Mutations in a nanobody designed against Litorilituus acylphosphatase

Target, acylphosphatase from Litorilituus: MTTKQIKAIVSGKVQRVWFRANTQKKAIELGLTGQAINLANGNVEVIACGEQADIEQLIAWLHIGSEKAVVDKVEVEELESVATFTDFTTG

Starting nanobody, numbered sequentially along the chain: QVQLQESGGGVVGPGGSLRLACAFSGRTSSSFVVAWFRQTPGEERDFVAAIRWSGGSTSYGDFVEGRFTITRDNAKNTVNLQMNFLKPEDTADYYCAAFLVEGFKLIKQYWGQGTQVTVSS

This is the structural model for those sequences.
Amino acid sequence: MTTKQIKAIVSGKVQRVWFRANTQKKAIELGLTGQAINLANGNVEVIACGEQADIEQLIAWLHIGSEKAVVDKVEVEELESVATFTDFTTG
Amino acid sequence: QVQLQESGGGVVGPGGSLRLACAFSGRTSSSFVVAWFRQTPGEERDFVAAIRWSGGSTSYGDFVEGRFTITRDNAKNTVNLQMNFLKPEDTADYYCAAFLVEGFKLIKQYWGQGTQVTVSS
């Protein structure tokens, strides 16, 4: 069993449209830990930790986004050093 | 190339049940995530349910509240959505979609044409 960690930068109309809250909900349903954070430039940063297959399911959902979100791009980077997360939060 | 075709929509009374099917033509992949969405005219699309092709891992939108079940039928090459205890609020066009994510990247997505579900007394 190998835990993976990724950082995804989501761009588009993704702030003030419940995107972080819906990302959190999906991540918890998938058993993932991490966070979804609004960035000053209007993007959302998502860090997700868990099994690769579950992370990939989250990434698929990130391209869809919340009801009113318009997702232009999801750029994913696999992280080699593991930050420790015990839950999935928003910020 | 993959093509998706929804079926099973129709008209049902409140509290009734329907079973939607999303049939795949073409080569499937263990990396597919298959999802159902719904949309009513003039409103935004809602996420309903998703299933991972290989492992069967599932997720559901909050409004589902245990009423719907997404499953995969490998023999028929379909993904099915069993909908129970239907409410008028479930009236919508239901779409299936498949997302191919490999190496943490979305490399392909496919959408069906939709099937109408109407819940009326």

All structures are models, and every statement about binding is a prediction drawn from them, not a measurement.

1. Binder serine 59, in CDR2, is mutated to asparagine. Predicted binding is essentially unchanged. Ser59 only grazes the target's Glu29, whereas Asn59 rests against the target's Lys26. Exchanging one polar surface contact for another appears to gain little, and the starting design remains the baseline.

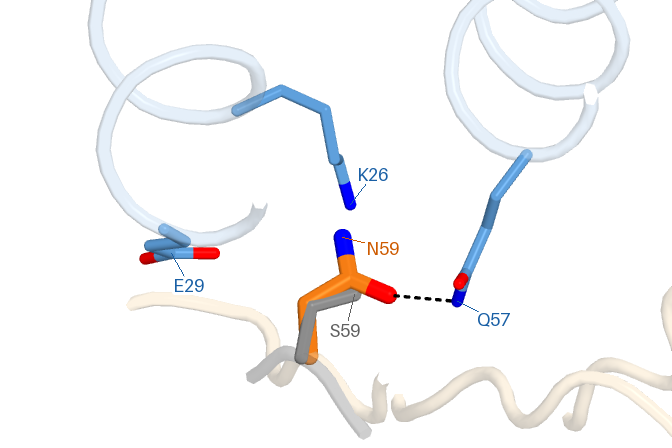
Serine 59 to asparagine, with the old side chain gray, the new one orange, and target Lys26, Glu29 and Gln57 blue. These views use one predicted model apiece and draw its polar contacts as dashes; the discussion ignores those that don't recur across predictions.

2. Phenylalanine 99 to isoleucine is combined with valine 101 to asparagine, both in CDR3. Predicted binding is greatly reduced. In the baseline, Phe99 lies against target Ile64, and Val101 covers target Glu56, Ile59 and Ala60 on the same helix. The mutant has no reliable pose. Losing an aromatic ring or placing an amide on a largely nonpolar patch could each be responsible, and neither mutation is kept.

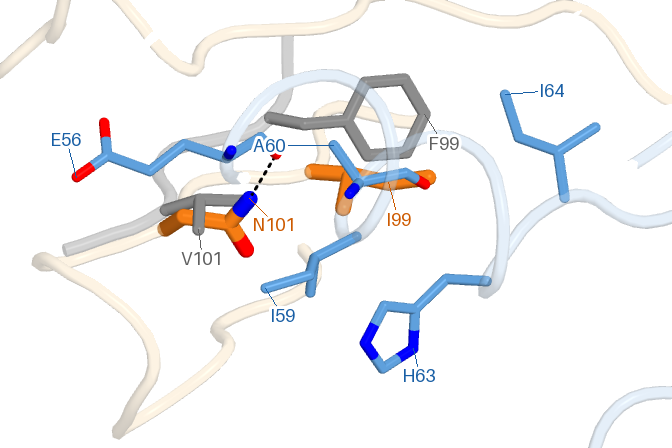
Phenylalanine 99 to isoleucine and valine 101 to asparagine, with target Glu56, Ile59, Ala60, His63 and Ile64.

3. Valine 101 to asparagine is paired with leucine 106 to glutamine, also in CDR3. Predicted binding is again sharply reduced. Amides replace both the valine over target Ile59 and Ala60 and the leucine against target His63, and the complex cannot be modelled with confidence. The shared Asn101 is a plausible cause in mutants 2 and 3, but it is never tested alone. The baseline stands.

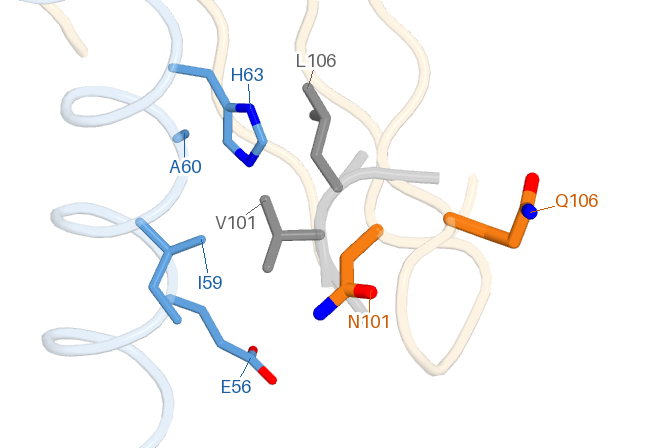
Valine 101 to asparagine and leucine 106 to glutamine, laid onto the earlier pose, with target Glu56, Ile59, Ala60 and His63.

4. In CDR1, valine 33 is mutated to leucine, and predicted binding is improved. Val33 touches only target Ala60, while the longer leucine also reaches Trp61 and Ile64, probably filling this hydrophobic surface more completely. A like-charge approach between binder Asp46 and target Glu67 also disappears, which may help. This mutant becomes the baseline.

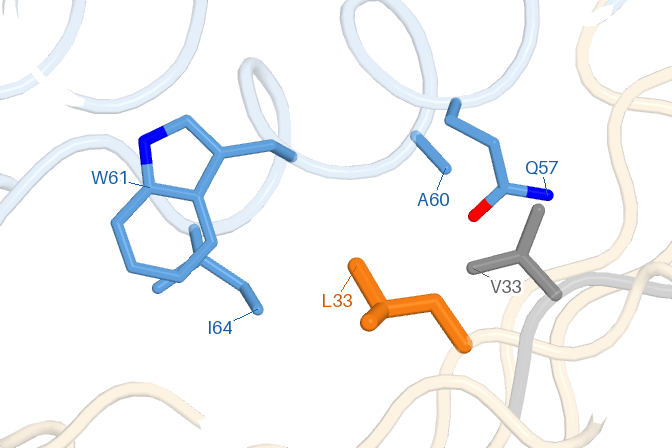
Valine 33 to leucine, with target Gln57, Ala60, Trp61 and Ile64.

5. The next mutant carries leucine 33 to isoleucine and, in CDR3, phenylalanine 104 to asparagine. A large reduction in predicted binding follows. Phe104 sits between the target's helical residues Gln52, Ile55, Glu56 and Ile59 and its strand residues Lys4, Ile6 and Glu78, with its backbone hydrogen-bonded to Glu56. A small amide seems a poor substitute for that ring, though Ile33 may also fit less well against Ala60, Trp61 and Ile64. No dependable pose emerges, and both mutations are dropped.

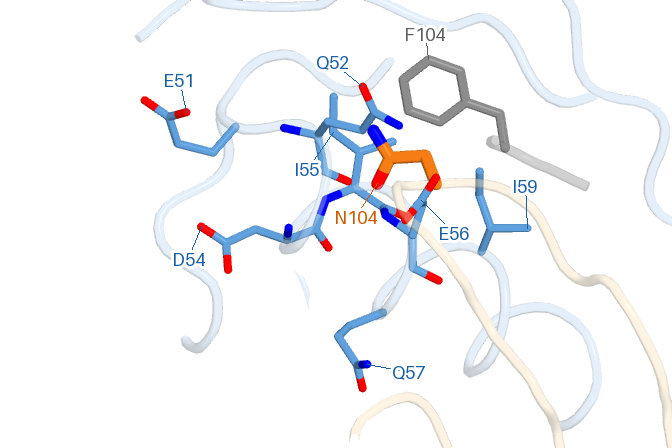
Phenylalanine 104 to asparagine, laid onto the earlier pose, with target residues including Gln52, Ile55, Glu56 and Ile59.

6. Leucine 33 is mutated to glycine alone. Predicted binding is greatly reduced. Glycine has no side chain to set against target Ala60, Trp61 and Ile64, and the binder's placement becomes uncertain. Together with mutant 4, this suggests that the position needs nonpolar bulk, although added backbone flexibility may also matter. Leu33 stays.

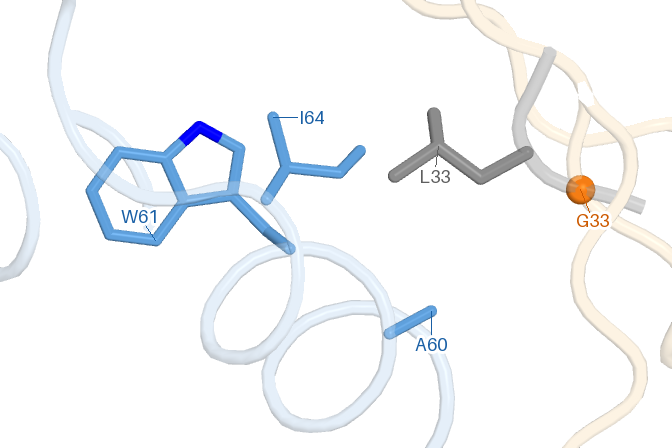
Leucine 33 to glycine, with target Ala60, Trp61 and Ile64.

7. Phenylalanine 99 to tyrosine and glycine 103 to asparagine are introduced together in CDR3. Predicted binding is improved. Tyr99 lies against target His63 and Ile64, as Phe99 does in the current baseline, and Asn103 retains the backbone hydrogen bond to target Glu56. Elsewhere, binder Glu44 leaves target Val70, and binder Asp46 loses its salt bridge to target Lys68. These contacts do not explain the gain, which cannot be assigned to either mutation. Both enter the baseline.

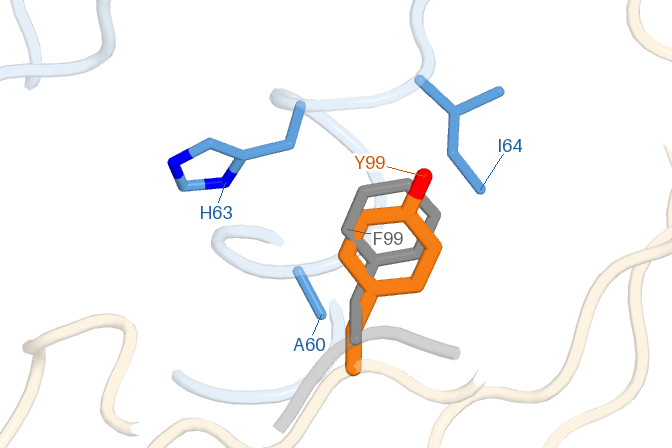
Phenylalanine 99 to tyrosine, with target Ala60, His63 and Ile64.

8. In CDR2, arginine 52 to glutamine accompanies glycine 55 to serine. Predicted binding stays about the same. Gln52 gives up the arginine's salt bridge to target Asp54, keeps its packing against target Gln57 and hydrogen-bonds to that residue's backbone. Ser55 adds a hydrogen bond to Gln57. Binder Ser31 trades its backbone bond to Gln57 for packing against Glu56 and Gln57, while binder Leu33 and Phe63 lose touch with target Trp61 and Glu67, respectively. Gains and losses apparently balance, and the baseline is retained.

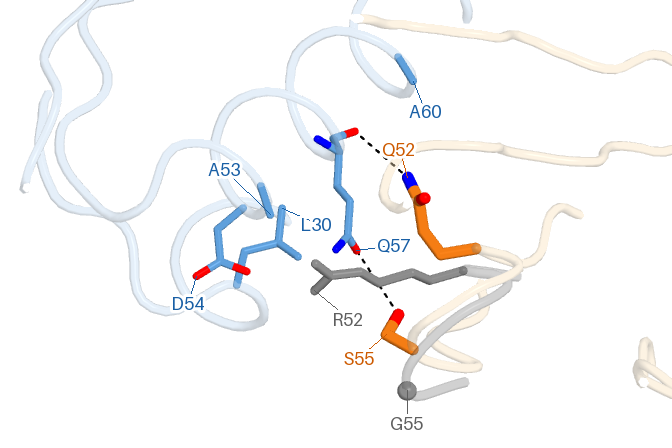
Arginine 52 to glutamine and glycine 55 to serine, with target Leu30, Ala53, Asp54, Gln57 and Ala60.

9. Arginine 52 to glutamine is now combined with lysine 105 to glutamine in CDR3. Here predicted binding is improved. Gln52 again exchanges the Asp54 salt bridge for a hydrogen bond to the backbone of target Gln57. Lys105 has no stable partner, whereas Gln105 hydrogen-bonds to the backbone of Val76 on a target strand. Binder Ser31 shifts as in mutant 8, and the backbone of binder Ser30 gains a bond to Gln57. The comparison with mutant 8 points toward Gln105, but that mutant also differs at position 55, so the effect is not isolated. Both glutamines are carried into the baseline.

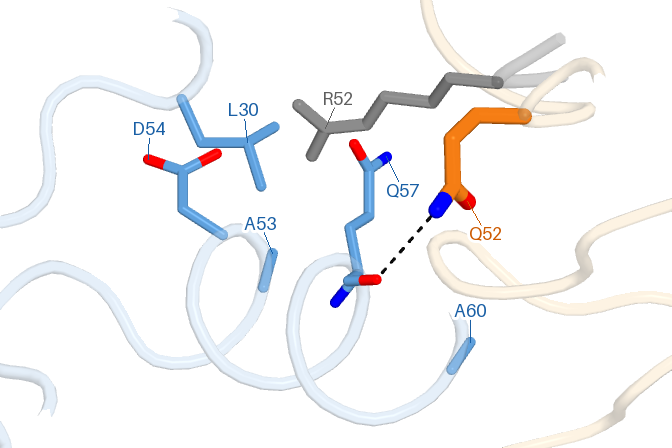
Arginine 52 to glutamine, with target Leu30, Ala53, Asp54, Gln57 and Ala60.

10. Lysine 108, in CDR3, is mutated to serine, with no appreciable change in predicted binding. Neither side chain engages the target steadily, which probably accounts for the tolerance. Binder Ser31 gains a hydrogen bond to target Glu56, while it and binder Ser54 lose contacts with target Gln57. The baseline keeps Lys108.

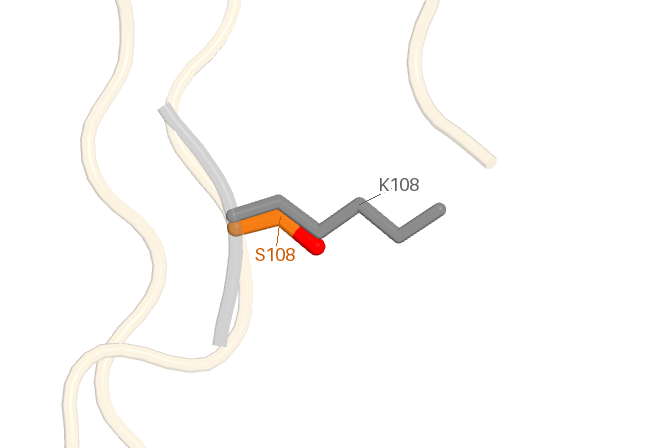
Lysine 108 to serine, with no target residue near enough to be drawn.

11. Serine 54 to glycine and glycine 55 to serine are made together in CDR2. Predicted binding is effectively unchanged. The backbone hydrogen bond from position 54 to target Gln57 is lost, as is the one from binder Ser30, and Ser55 only brushes Gln57. Binder Leu33, which touches only target Ala60 in the current baseline, regains Ile64. The bonds around Gln57 appear dispensable or readily compensated. The mutations are not adopted.

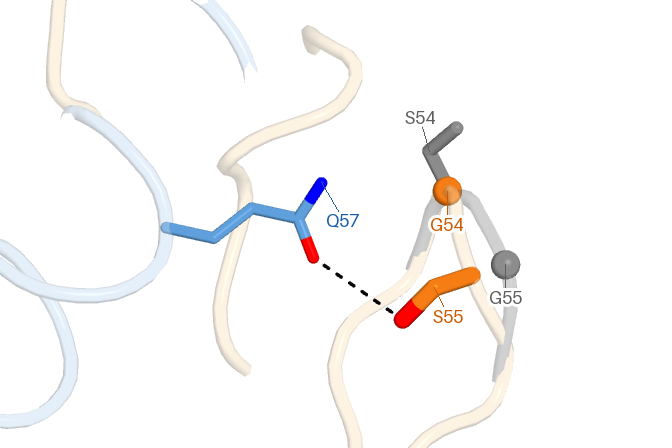
Serine 54 to glycine and glycine 55 to serine, with target Gln57.

12. Phenylalanine 104 is mutated to aspartate, and predicted binding is severely reduced. The ring that contacts target Ile6, Ile55 and Ile59 gives way to a short carboxylate, and the model finds no credible pose. Lost hydrophobic packing is the likely reason, perhaps compounded by repulsion from target Glu56 and Glu78. Phe104 remains in the baseline.

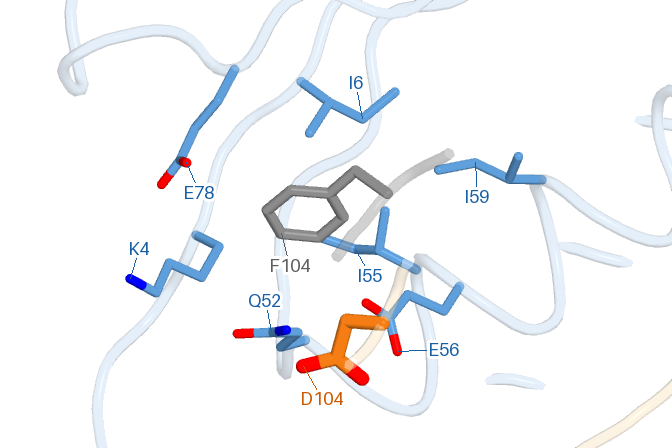
Phenylalanine 104 to aspartate, laid onto the earlier pose, with target Lys4, Ile6, Gln52, Ile55, Glu56, Ile59 and Glu78.

13. In CDR1, serine 30 is mutated to arginine. Predicted binding holds roughly level. Both residues hydrogen-bond to target Gln57 through their backbone, and the long, charged side chain finds no additional partner. The baseline is unaltered.

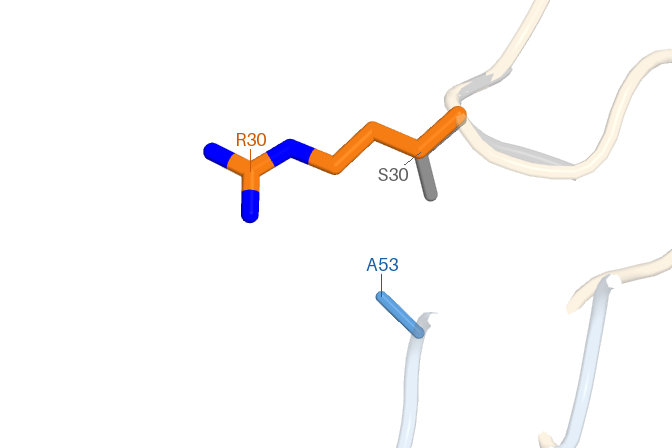
Serine 30 to arginine, with target Ala53.

14. Serine 30 to methionine likewise leaves predicted binding about unchanged. Met30 makes no lasting contact, so the backbone bond to target Gln57 disappears, along with the packing of binder Ser31 on that residue. Since serine, arginine and methionine fare alike, this position probably contributes little. Ser30 is retained.

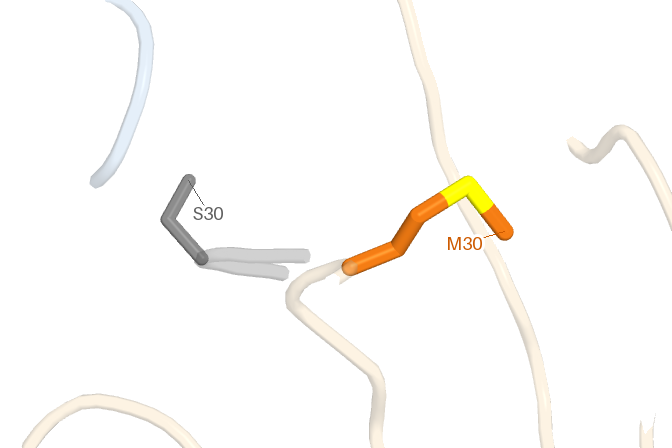
Serine 30 to methionine, with the old binder laid onto the new pose and no target residue close enough to be drawn.

15. Leucine 33 to lysine is combined with serine 54 to proline. Predicted binding is strongly reduced. Lysine brings a charge to the nonpolar surface around target Ala60, and proline may distort CDR2 where the Ser54 backbone bonds to target Gln57. The mutant cannot be placed reliably. The known sensitivity of position 33 makes lysine a suspect, but proline is not excluded, and both are discarded.

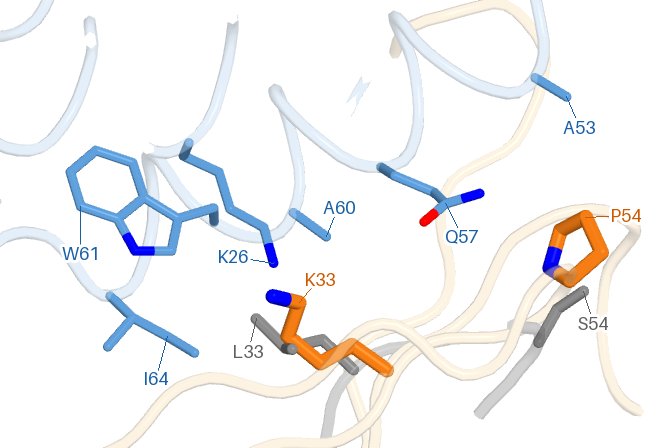
Leucine 33 to lysine and serine 54 to proline, with target Lys26, Ala53, Gln57, Ala60, Trp61 and Ile64.

16. Phenylalanine 104 is mutated to lysine. Predicted binding is greatly reduced. Despite the nearby target Glu56 and Glu78, Lys104 forms no stable contact. The pose shifts, and binder Ser30 and Ser31 lose their contacts with the target helix. Because both charges fare badly here, as does asparagine in a double mutant, the common cause is probably loss of the large hydrophobic ring. The baseline stands.

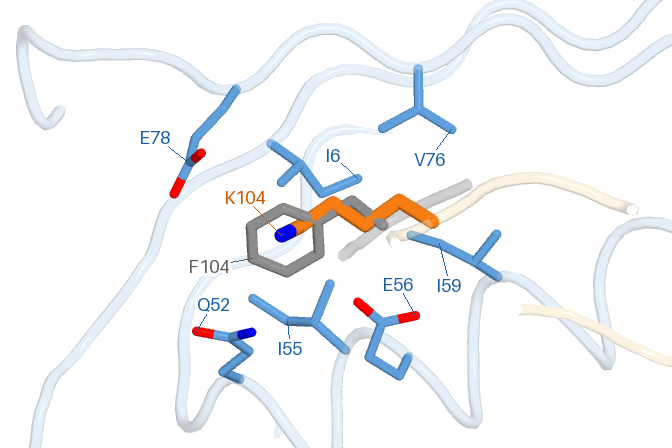
Phenylalanine 104 to lysine, with target Ile6, Gln52, Ile55, Glu56, Ile59, Val76 and Glu78.

The best design overall is mutant 9, which differs from the start by Leu33, Gln52, Tyr99, Asn103 and Gln105. Its predicted binding is greatly improved over the starting design, and its interface is modelled with confidence.

Final nanobody: QVQLQESGGGVVGPGGSLRLACAFSGRTSSSFLVAWFRQTPGEERDFVAAIQWSGGSTSYGDFVEGRFTITRDNAKNTVNLQMNFLKPEDTADYYCAAYLVENFQLIKQYWGQGTQVTVSS

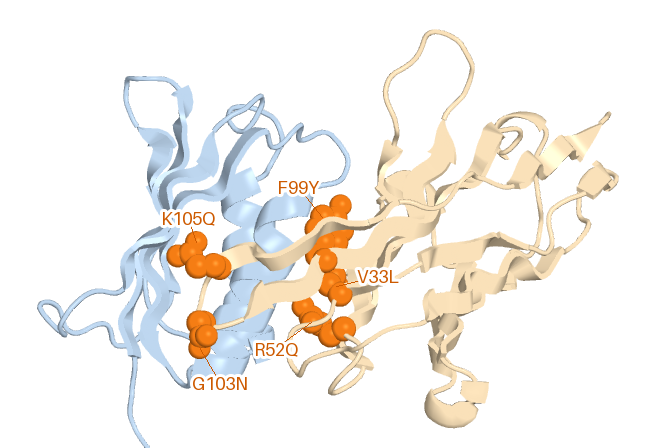
The final complex, with the target pale blue, the binder pale orange and the side chains that differ from the start as orange spheres.

The predictions favor a binder that covers the nonpolar face of the target helix running from Gln52 to Ile64. The clearest requirements are a large hydrophobic ring at binder position 104, against target Ile6, Ile55 and Ile59, and an aliphatic side chain at position 33 over target Ala60, where leucine outperforms valine. Evidence from double mutants also supports keeping an aromatic residue at 99 against target His63 and Ile64, and nonpolar Val101 and Leu106 along the helix. Binder framework residues Phe37 and Phe47 extend this packing but are untested.

Around that core, the predictions favor neutral amides, although only as tested in pairs: binder Gln52 and Gln105 bond to the target backbone at Gln57 and Val76, and Asn103 preserves the backbone bond to target Glu56. Binder positions 30, 55, 59 and 108 tolerate the substitutions tried, with no evident gain. The changes to avoid are charge at 104, glycine at 33 and, less certainly, polar side chains at 33, 101, 104 or 106 and proline at 54.